Side-chain swaps in a minibinder against TodT

The target is TodT, a bacterial response regulator protein from Pseudomonadota, and the sequence used here may cover just one domain. The site is a largely helical surface with a hydrophobic middle and charged residues around its edges. Every structure described here, and every gain, loss or neutral effect, is a computational estimate rather than a measurement.

Target sequence: MSEQALISIVDDDQSFRDSMRRLLKSLGYPVAVFSSAGEFLASPELAATTCLVADVHMPAMTGIDLYKSLTEGGHAIPTILVTAYPDDIVQDLMLSLGVKCYLSKPLEEAHLIRCLRSVFARGTGEPGR

Starting binder: GVEEIKKILKKLLKEHIDKEKEEHAKKHGPKYSFRDLIMDLLLAYAAVKMEIKAAVKKSNAGDKEELERKLMKILQEVFREVLAEEIEEFKNQ

Here is the predicted structure of the unmutated complex.
């Protein structure tokens, strides 16, 4: 049983990073936070991350760019995208490309918790453990 | 009107799609999958949204939120059309 379900948060908004750290810690998850995609990609936490929560709209490298970079680099990290500007077309396409969830800001805790349960599901016979 | 705005946005979107395809080819060579196409389309769409936001911010419109909303709605329609065209073209290669 993995107790190292490290969740990494990538968002240029410090208030969002702080609130997410507090919430996820209260749910029992270890958390790392990053102010940019580049900071995350250069970090030692990259290899240890079991779930990524990334803002879509970030300077320099967007959350979509980050997801592309991770998948091209062979990092199969379950990814949750968050956005202040939800778009149904983007949601449908990102989900079809393997993003686990596409959530709107401000986040509702129930929506995030449901998504995290989907990411960390432990059903008998689940493929891709 | 609306038809002229659609033409402008479609041209802009196709220009960004071409740029993303060029950048992909430079970084990864000529190999190009359906997944690569979808990702490039998404990146181009995001880029055009950013250009619309910047243009609206610089405008003299009385209600900038309403103007932005209208332009984004038109862009979404254009994107659906271009998405279908690009997928069909990819299948015919």
């Amino acid at each position: 049983m993995s107790e190292q379900a490290l969740i990494s948060i990538v968002d240029d908004d410090q208030s969002f990073r702080d609130s997410m750290r507090r919430l996820l810690k209260s749910l029992g998850y270890p958390v790392a936070v990053f102010s940019s995609a580049g900071e995350f990609l250069a970090s030692p936490e990259l290899a240890a991350t079991t779930c990524l929560v990334a803002d879509v709209h970030m300077p320099a490298m967007t959350g979509i760019d980050l997801y592309k970079s991770l998948t091209e680099g062979g990092h199969a990290i379950p990814t949750i995208l968050v956005t202040a500007y939800p778009d149904d077309i983007v949601q449908d396409l990102m989900l079809s490309l393997g993003v686990k969830c596409y959530l709107s800001k401000p986040l509702e805790e129930a929506h995030l918790i449901r998504c995290l349960r989907s990411v960390f599901a432990r059903g008998t016979g689940e493929p891709g453990r | 009107g609306v038809e002229e705005i659609k033409k402008i946005l479609k041209k802009l979107l196709k220009e960004h799609i071409d740029k993303e395809k060029e950048e992909h080819a430079k970084k990864h060579g000529p190999k190009y999958s359906f997944r690569d196409l979808i990702m490039d389309l998404l990146l181009a769409y995001a880029a055009v949204k950013m250009e619309i936001k910047a243009a609206v911010k610089k405008s003299n419109a009385g209600d900038k939120e309403e103007l932005e909303r209208k332009l984004m709605k038109i862009l979404q329609e254009v994107f659906r059309e271009v998405l279908a065209e690009e997928i069909e073209e990819f299948k015919n290669q």

In the starting model, the binder's second helix lays I38, M39, L42 and L43 across a patch formed by target I64, K68, V90, L93, M94 and L97. Binder Y45, K49 and Q76 all make polar contacts with target D87, while F79, R80 and L83 in the third helix cover target I89 and L93. Each swap is made on the best design so far, initially the starting binder, and compared with it.

1. R35V lowers the predicted affinity. In the binder's second helix, R35 rests against target L97 and donates a hydrogen bond to its backbone. Valine keeps the nonpolar contact, but its side chain cannot make that bond, which may account for the loss in this version of the binder.

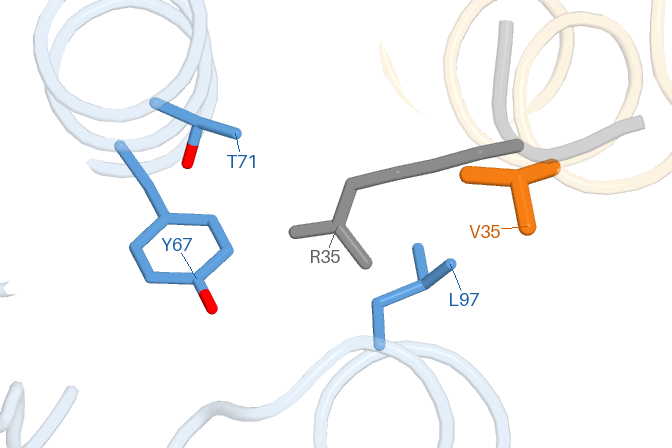
R35V beside target Y67, T71 and L97, with the old side chain in gray, the new one in orange and target residues in blue. Throughout, dashed lines are the polar contacts of just the one model drawn; the text counts only contacts that most of the models share.

2. R35I is inferior to the starting binder by the score. Isoleucine also gives up the backbone hydrogen bond, and it only grazes target L97. Elsewhere, binder M39 gains target I64, but L43 loses it, L42 loses target M94, and the hydrogen bond from H28 to target E72 disappears. Extra hydrophobic bulk does not appear to replace arginine here, so R35 stays.

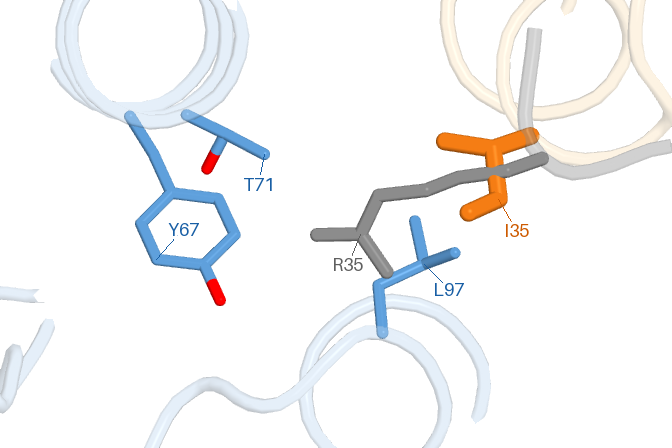
R35I with target Y67, T71 and L97.

3. M39D is predicted to be very damaging. Binder M39, in the second helix, lies against target K68 and L97. The variant cannot be placed on the target reliably, so its contacts are unknown. Aspartate might look like a partner for the lysine, but it probably puts a short, charged group where a long nonpolar one is needed.

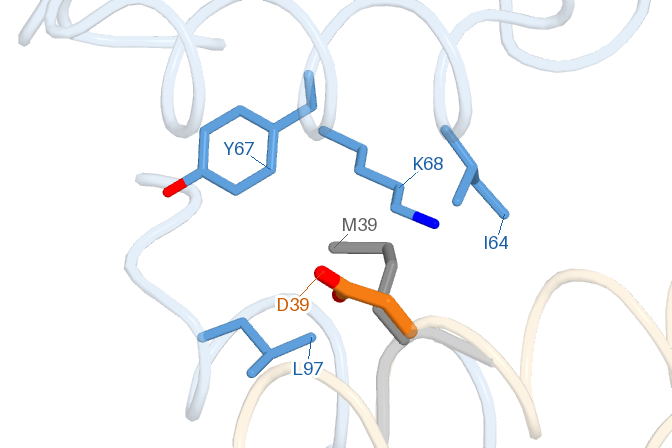
M39D laid onto the earlier design's pose, with target I64, Y67, K68 and L97.

4. With Y45R, predicted affinity is much lower. Binder Y45, further along the second helix, hydrogen-bonds to target D87 and sets its ring against D87 and V90. Arginine could in principle pair with the aspartate, yet no dependable binding arrangement emerges. The likely cost is the loss of a rigid ring that suits the border between polar and hydrophobic surface.

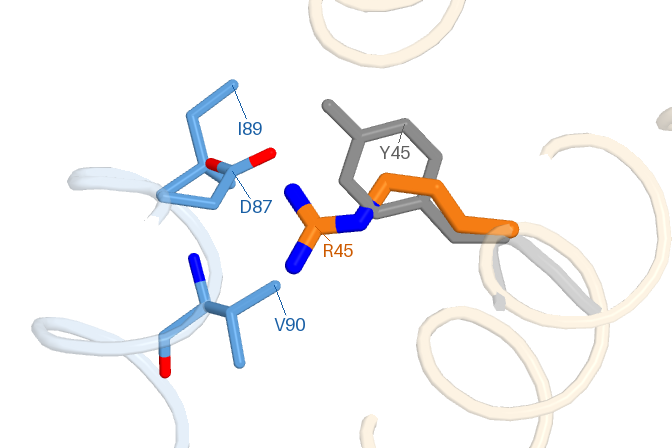
Y45R laid onto the earlier design's pose, near target D87, I89 and V90.

5. Y45K is predicted to be very harmful. Again the binder's placement is uncertain, leaving no new contacts to compare with those of tyrosine. Together, the two basic swaps suggest that a positive charge near target D87 is no substitute for the ring. The starting binder remains the best design so far.

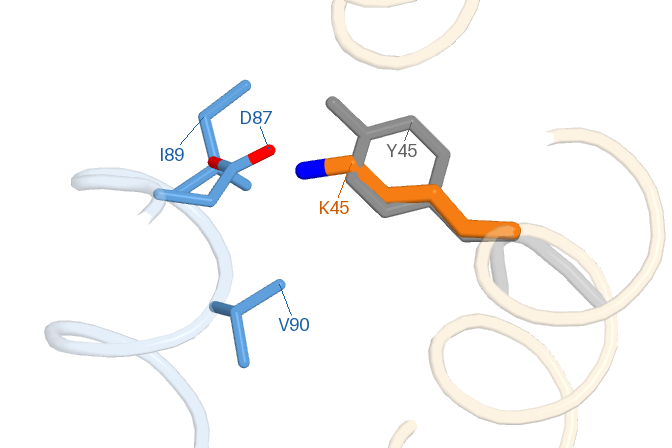
Y45K laid onto the earlier design's pose, near target D87, I89 and V90.

6. M72V is far superior by the score. Neither methionine nor valine at this third-helix position keeps a steady contact with the target. Binder Y45 picks up target I89, while L43 loses target I64 and L83 loses target L93, which hardly explains so large a gain. The smaller side chain may change how the binder's helices settle together, but that is a guess. M72V is carried forward.

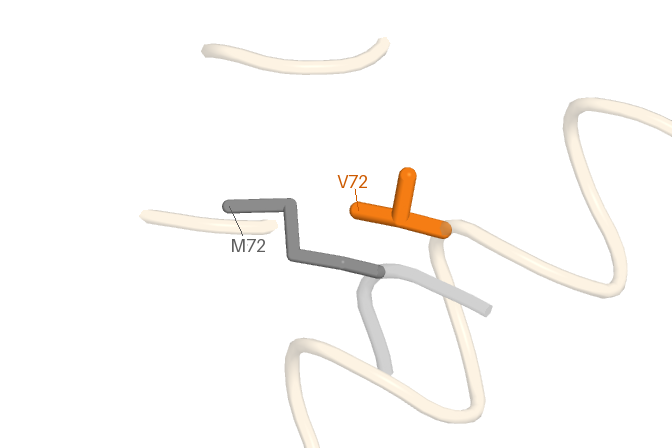
M72V, with no target residue close enough to be drawn.

7. Y45A, made on the M72V design, gives much lower predicted affinity. Tyrosine here touches target D87, I89 and V90 and hydrogen-bonds to D87, whereas alanine reaches only I89. The binder shifts, and its Q76 loses both D87 and I89, although L83 regains target L93. Since small and basic replacements all fare badly, the ring probably helps seat this part of the binder.

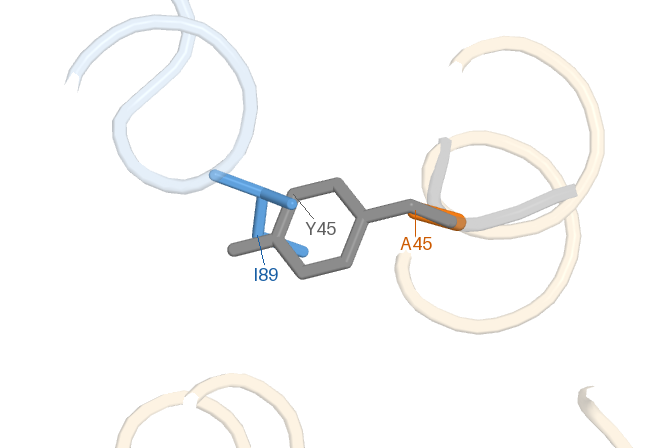
Y45A beside target I89, with the old binder laid onto the new pose.

8. L42V is predicted to be advantageous. Valine meets the same target residues as leucine, I64, V90, L93 and M94, at the center of the hydrophobic patch. Around it, binder E20 forms a salt bridge with target K68, M39 reaches target Y67, and L43 recovers I64. A shorter side chain may let the second helix sit more snugly. The best design so far is now L42V/M72V.

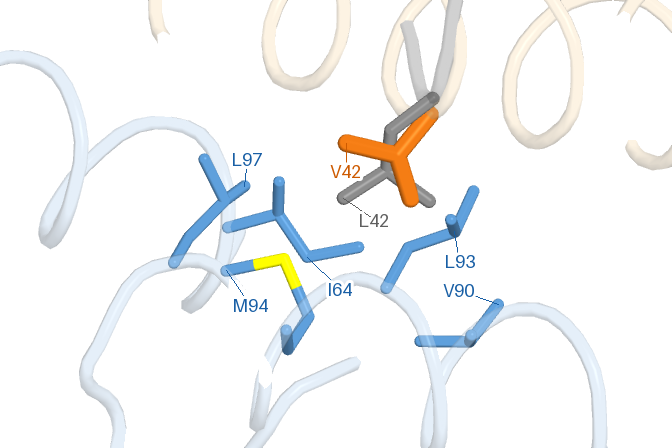
L42V among target I64, V90, L93, M94 and L97.

9. Q76Y comes out far inferior by the score. At this stage the glutamine, in the binder's third helix, lies against target I89, and tyrosine does the same. The contacts therefore do not explain the drop, though a bulky ring may be hard to accommodate here. Q76 is retained.

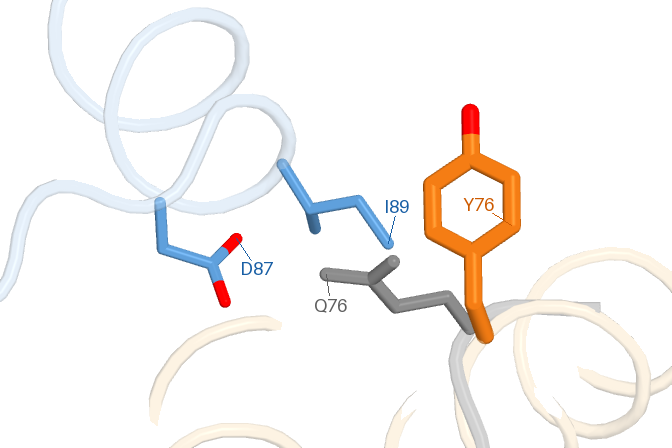
Q76Y next to target D87 and I89.

10. L43H is predicted to be strongly damaging. This second-helix leucine touches target I64 and K68. Histidine keeps K68 and adds a hydrogen bond to target D65, but both it and binder V42 lose contact with I64. The new polar bond apparently cannot pay for the lost hydrophobic cover.

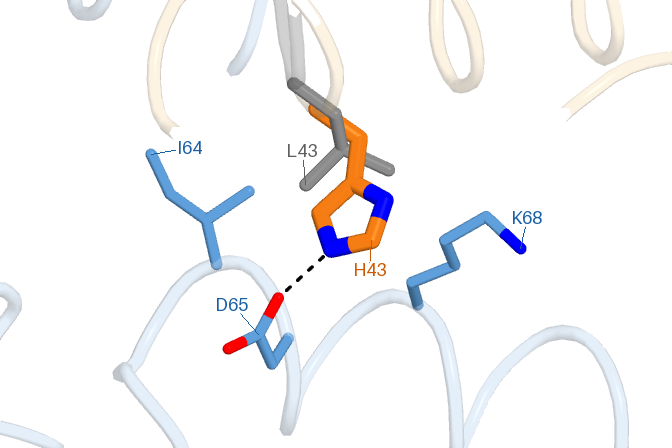
L43H with target I64, D65 and K68.

11. For L43S, predicted affinity is lower. Serine is too short to do more than brush target I64, D65 and K68. Binder K53 gains a contact with target Y85, but binder D36 ends up near the like-charged target E72. As with histidine, weaker packing against I64 is a plausible cause, and leucine stays.

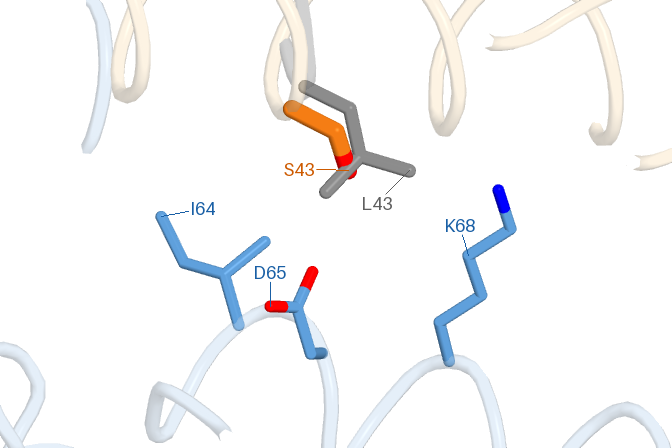
L43S with target I64, D65 and K68.

12. K49H raises the predicted affinity. The lysine, in the second helix, forms a salt bridge with target D87, whereas histidine hydrogen-bonds to target H57 and nestles against H57 and Y85. Binder A46 gains target T62, and L43 gains target D65. In exchange, binder Y45 lets go of D87, H28 loses its packing against target E72, and E20 approaches the like charge of D65. Contact with the two target rings seems to outweigh these costs. L42V/K49H/M72V becomes the best design so far.

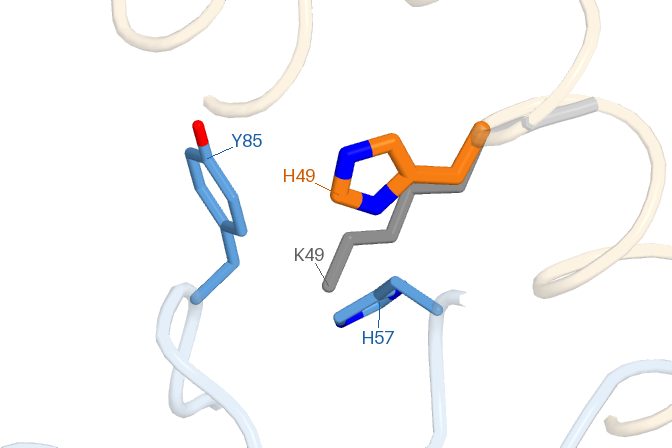
K49H beside target H57 and Y85, with the old binder laid onto the new pose.

13. L43Y is predicted to be harmful. Leucine now touches target I64, D65 and K68, and tyrosine keeps only D65. Binder D40 gains a salt bridge to K68, Q76 bonds to the backbone of target Y85, and E20 moves away from D65, while H28 loses its hydrogen bond to target E72. All three replacements for L43 give up close contact with I64, which points to that contact as the thing to preserve.

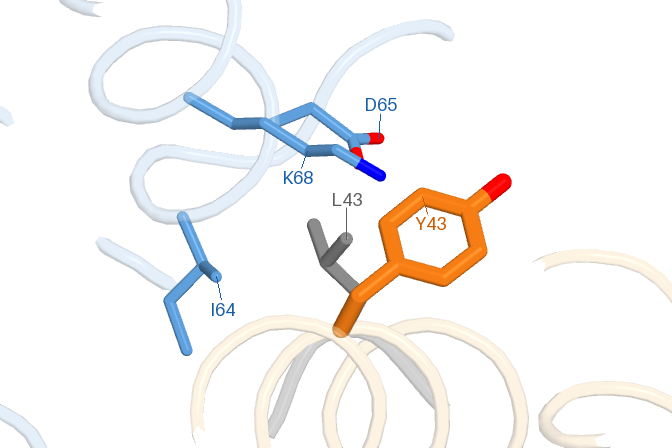
L43Y with target I64, D65 and K68.

14. I38F is predicted to be tolerated, with about the same result as the best design so far. Like isoleucine, phenylalanine at this second-helix position leans on target L93 and L97. Binder Q76 adds a hydrogen bond to the backbone of target Y85, and F79 reaches target I89, without a clear benefit. There seems to be room for a larger hydrophobic group, but the swap is not kept.

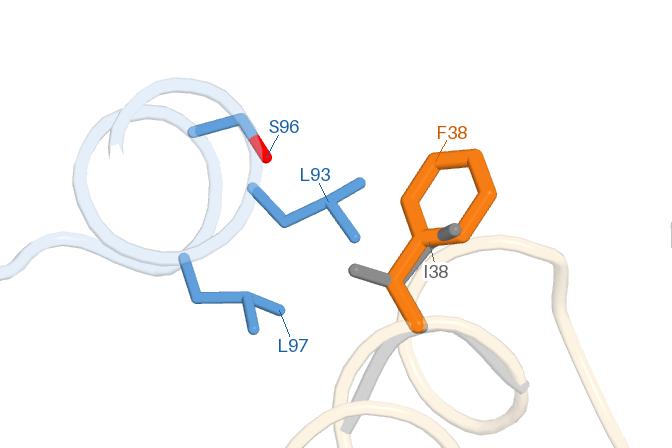
I38F near target L93, S96 and L97.

15. Q76G leaves predicted affinity essentially unchanged. The glutamine now rests against target D87, which glycine scarcely reaches. That contact evidently contributes little, and the earlier tyrosine result may reflect added bulk more than any need for glutamine, although the two swaps are made on different designs. Q76 stays.

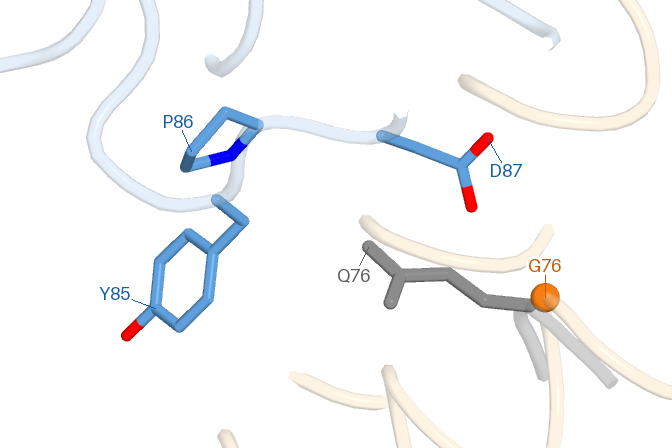
Q76G near target Y85, P86 and D87.

16. A46R is inferior by the score. This second-helix alanine sits against target T62, while arginine extends to target I64 and V90. Binder Y45 recovers target D87 and I89, including the hydrogen bond to D87. Binder E20 moves clear of target D65 but loses its salt bridge to K68, and M39 loses target Y67. A long, charged side chain on hydrophobic surface may be costly in itself and may also nudge the binder aside. Alanine is retained.

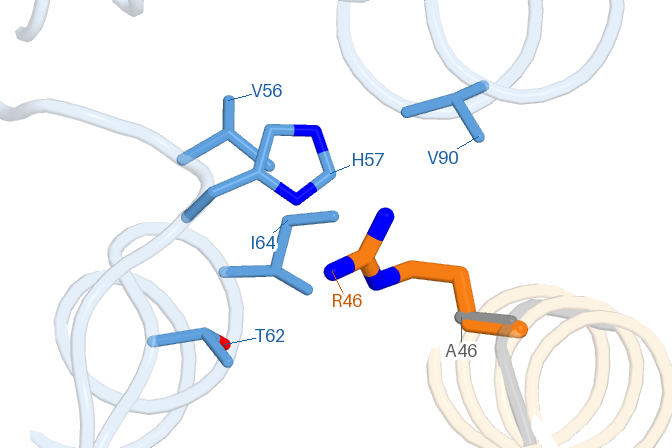
A46R with target V56, H57, T62, I64 and V90, the old binder laid onto the new pose.

17. R35I, this time on L42V/K49H/M72V, is predicted to be harmless but brings no gain. Arginine here hydrogen-bonds to the backbones of target S96 and L97 and lies against L97, while isoleucine only skims both. The same swap lowers predicted affinity in the starting binder, and the local contacts do not explain the difference. Perhaps the rest of the interface now depends less on this edge. The swap is not carried forward.

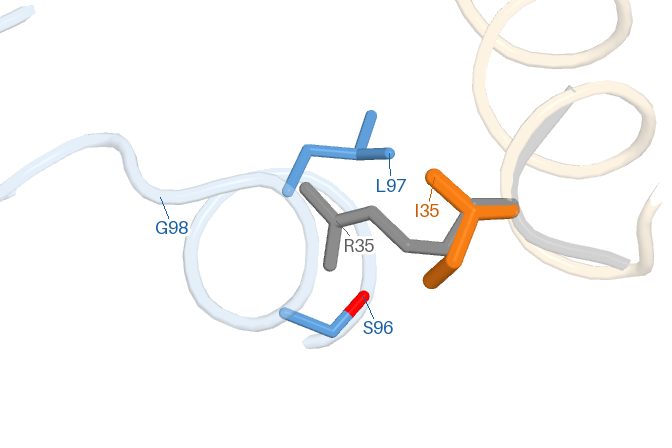
R35I beside target S96, L97 and G98.

The best design overall is L42V/K49H/M72V. Its predicted affinity is much higher than that of the starting binder, and its interface is modelled with confidence.

Final binder: GVEEIKKILKKLLKEHIDKEKEEHAKKHGPKYSFRDLIMDLVLAYAAVHMEIKAAVKKSNAGDKEELERKLVKILQEVFREVLAEEIEEFKNQ

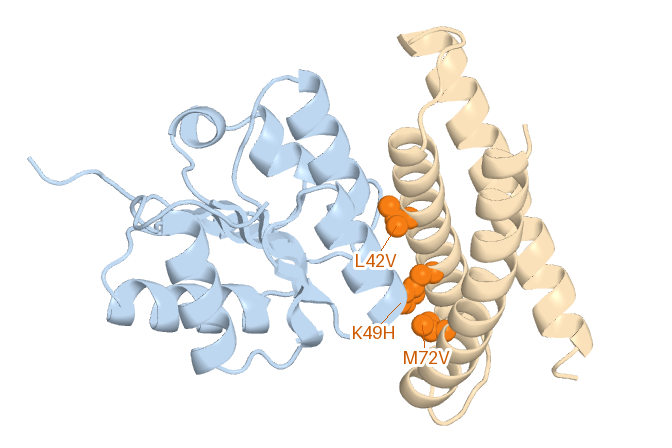
The whole final complex, with the target in pale blue, the binder in pale orange and the side chains that differ from the start as orange spheres.

For this target, the predictions favor a helix that presents well-fitted nonpolar side chains to the central patch. On the binder, that means methionine at 39 against target Y67, K68 and L97, valine in preference to leucine at 42 against target I64, L93 and M94, and leucine at 43 covering I64. Position 38 accepts isoleucine or phenylalanine. Tyrosine is favored at 45, probably for its ring against target V90, since its hydrogen bond to D87 is absent from the best design.

Around that core, the predictions favor histidine at binder position 49, facing target H57 and Y85, and a small residue at 46. They also favor valine at 72, which touches target Y85 in the final model, although its benefit appears before that contact does. Arginine is the safer choice at 35, but its value depends on the rest of the design.

The swaps to avoid, by these estimates, put an acidic residue at binder position 39, a basic or tiny one at 45, a polar or aromatic one at 43, arginine at 46 or tyrosine at 76. As the swaps at 43 suggest, a new hydrogen bond or salt bridge is unlikely to help if it comes at the expense of hydrophobic fit.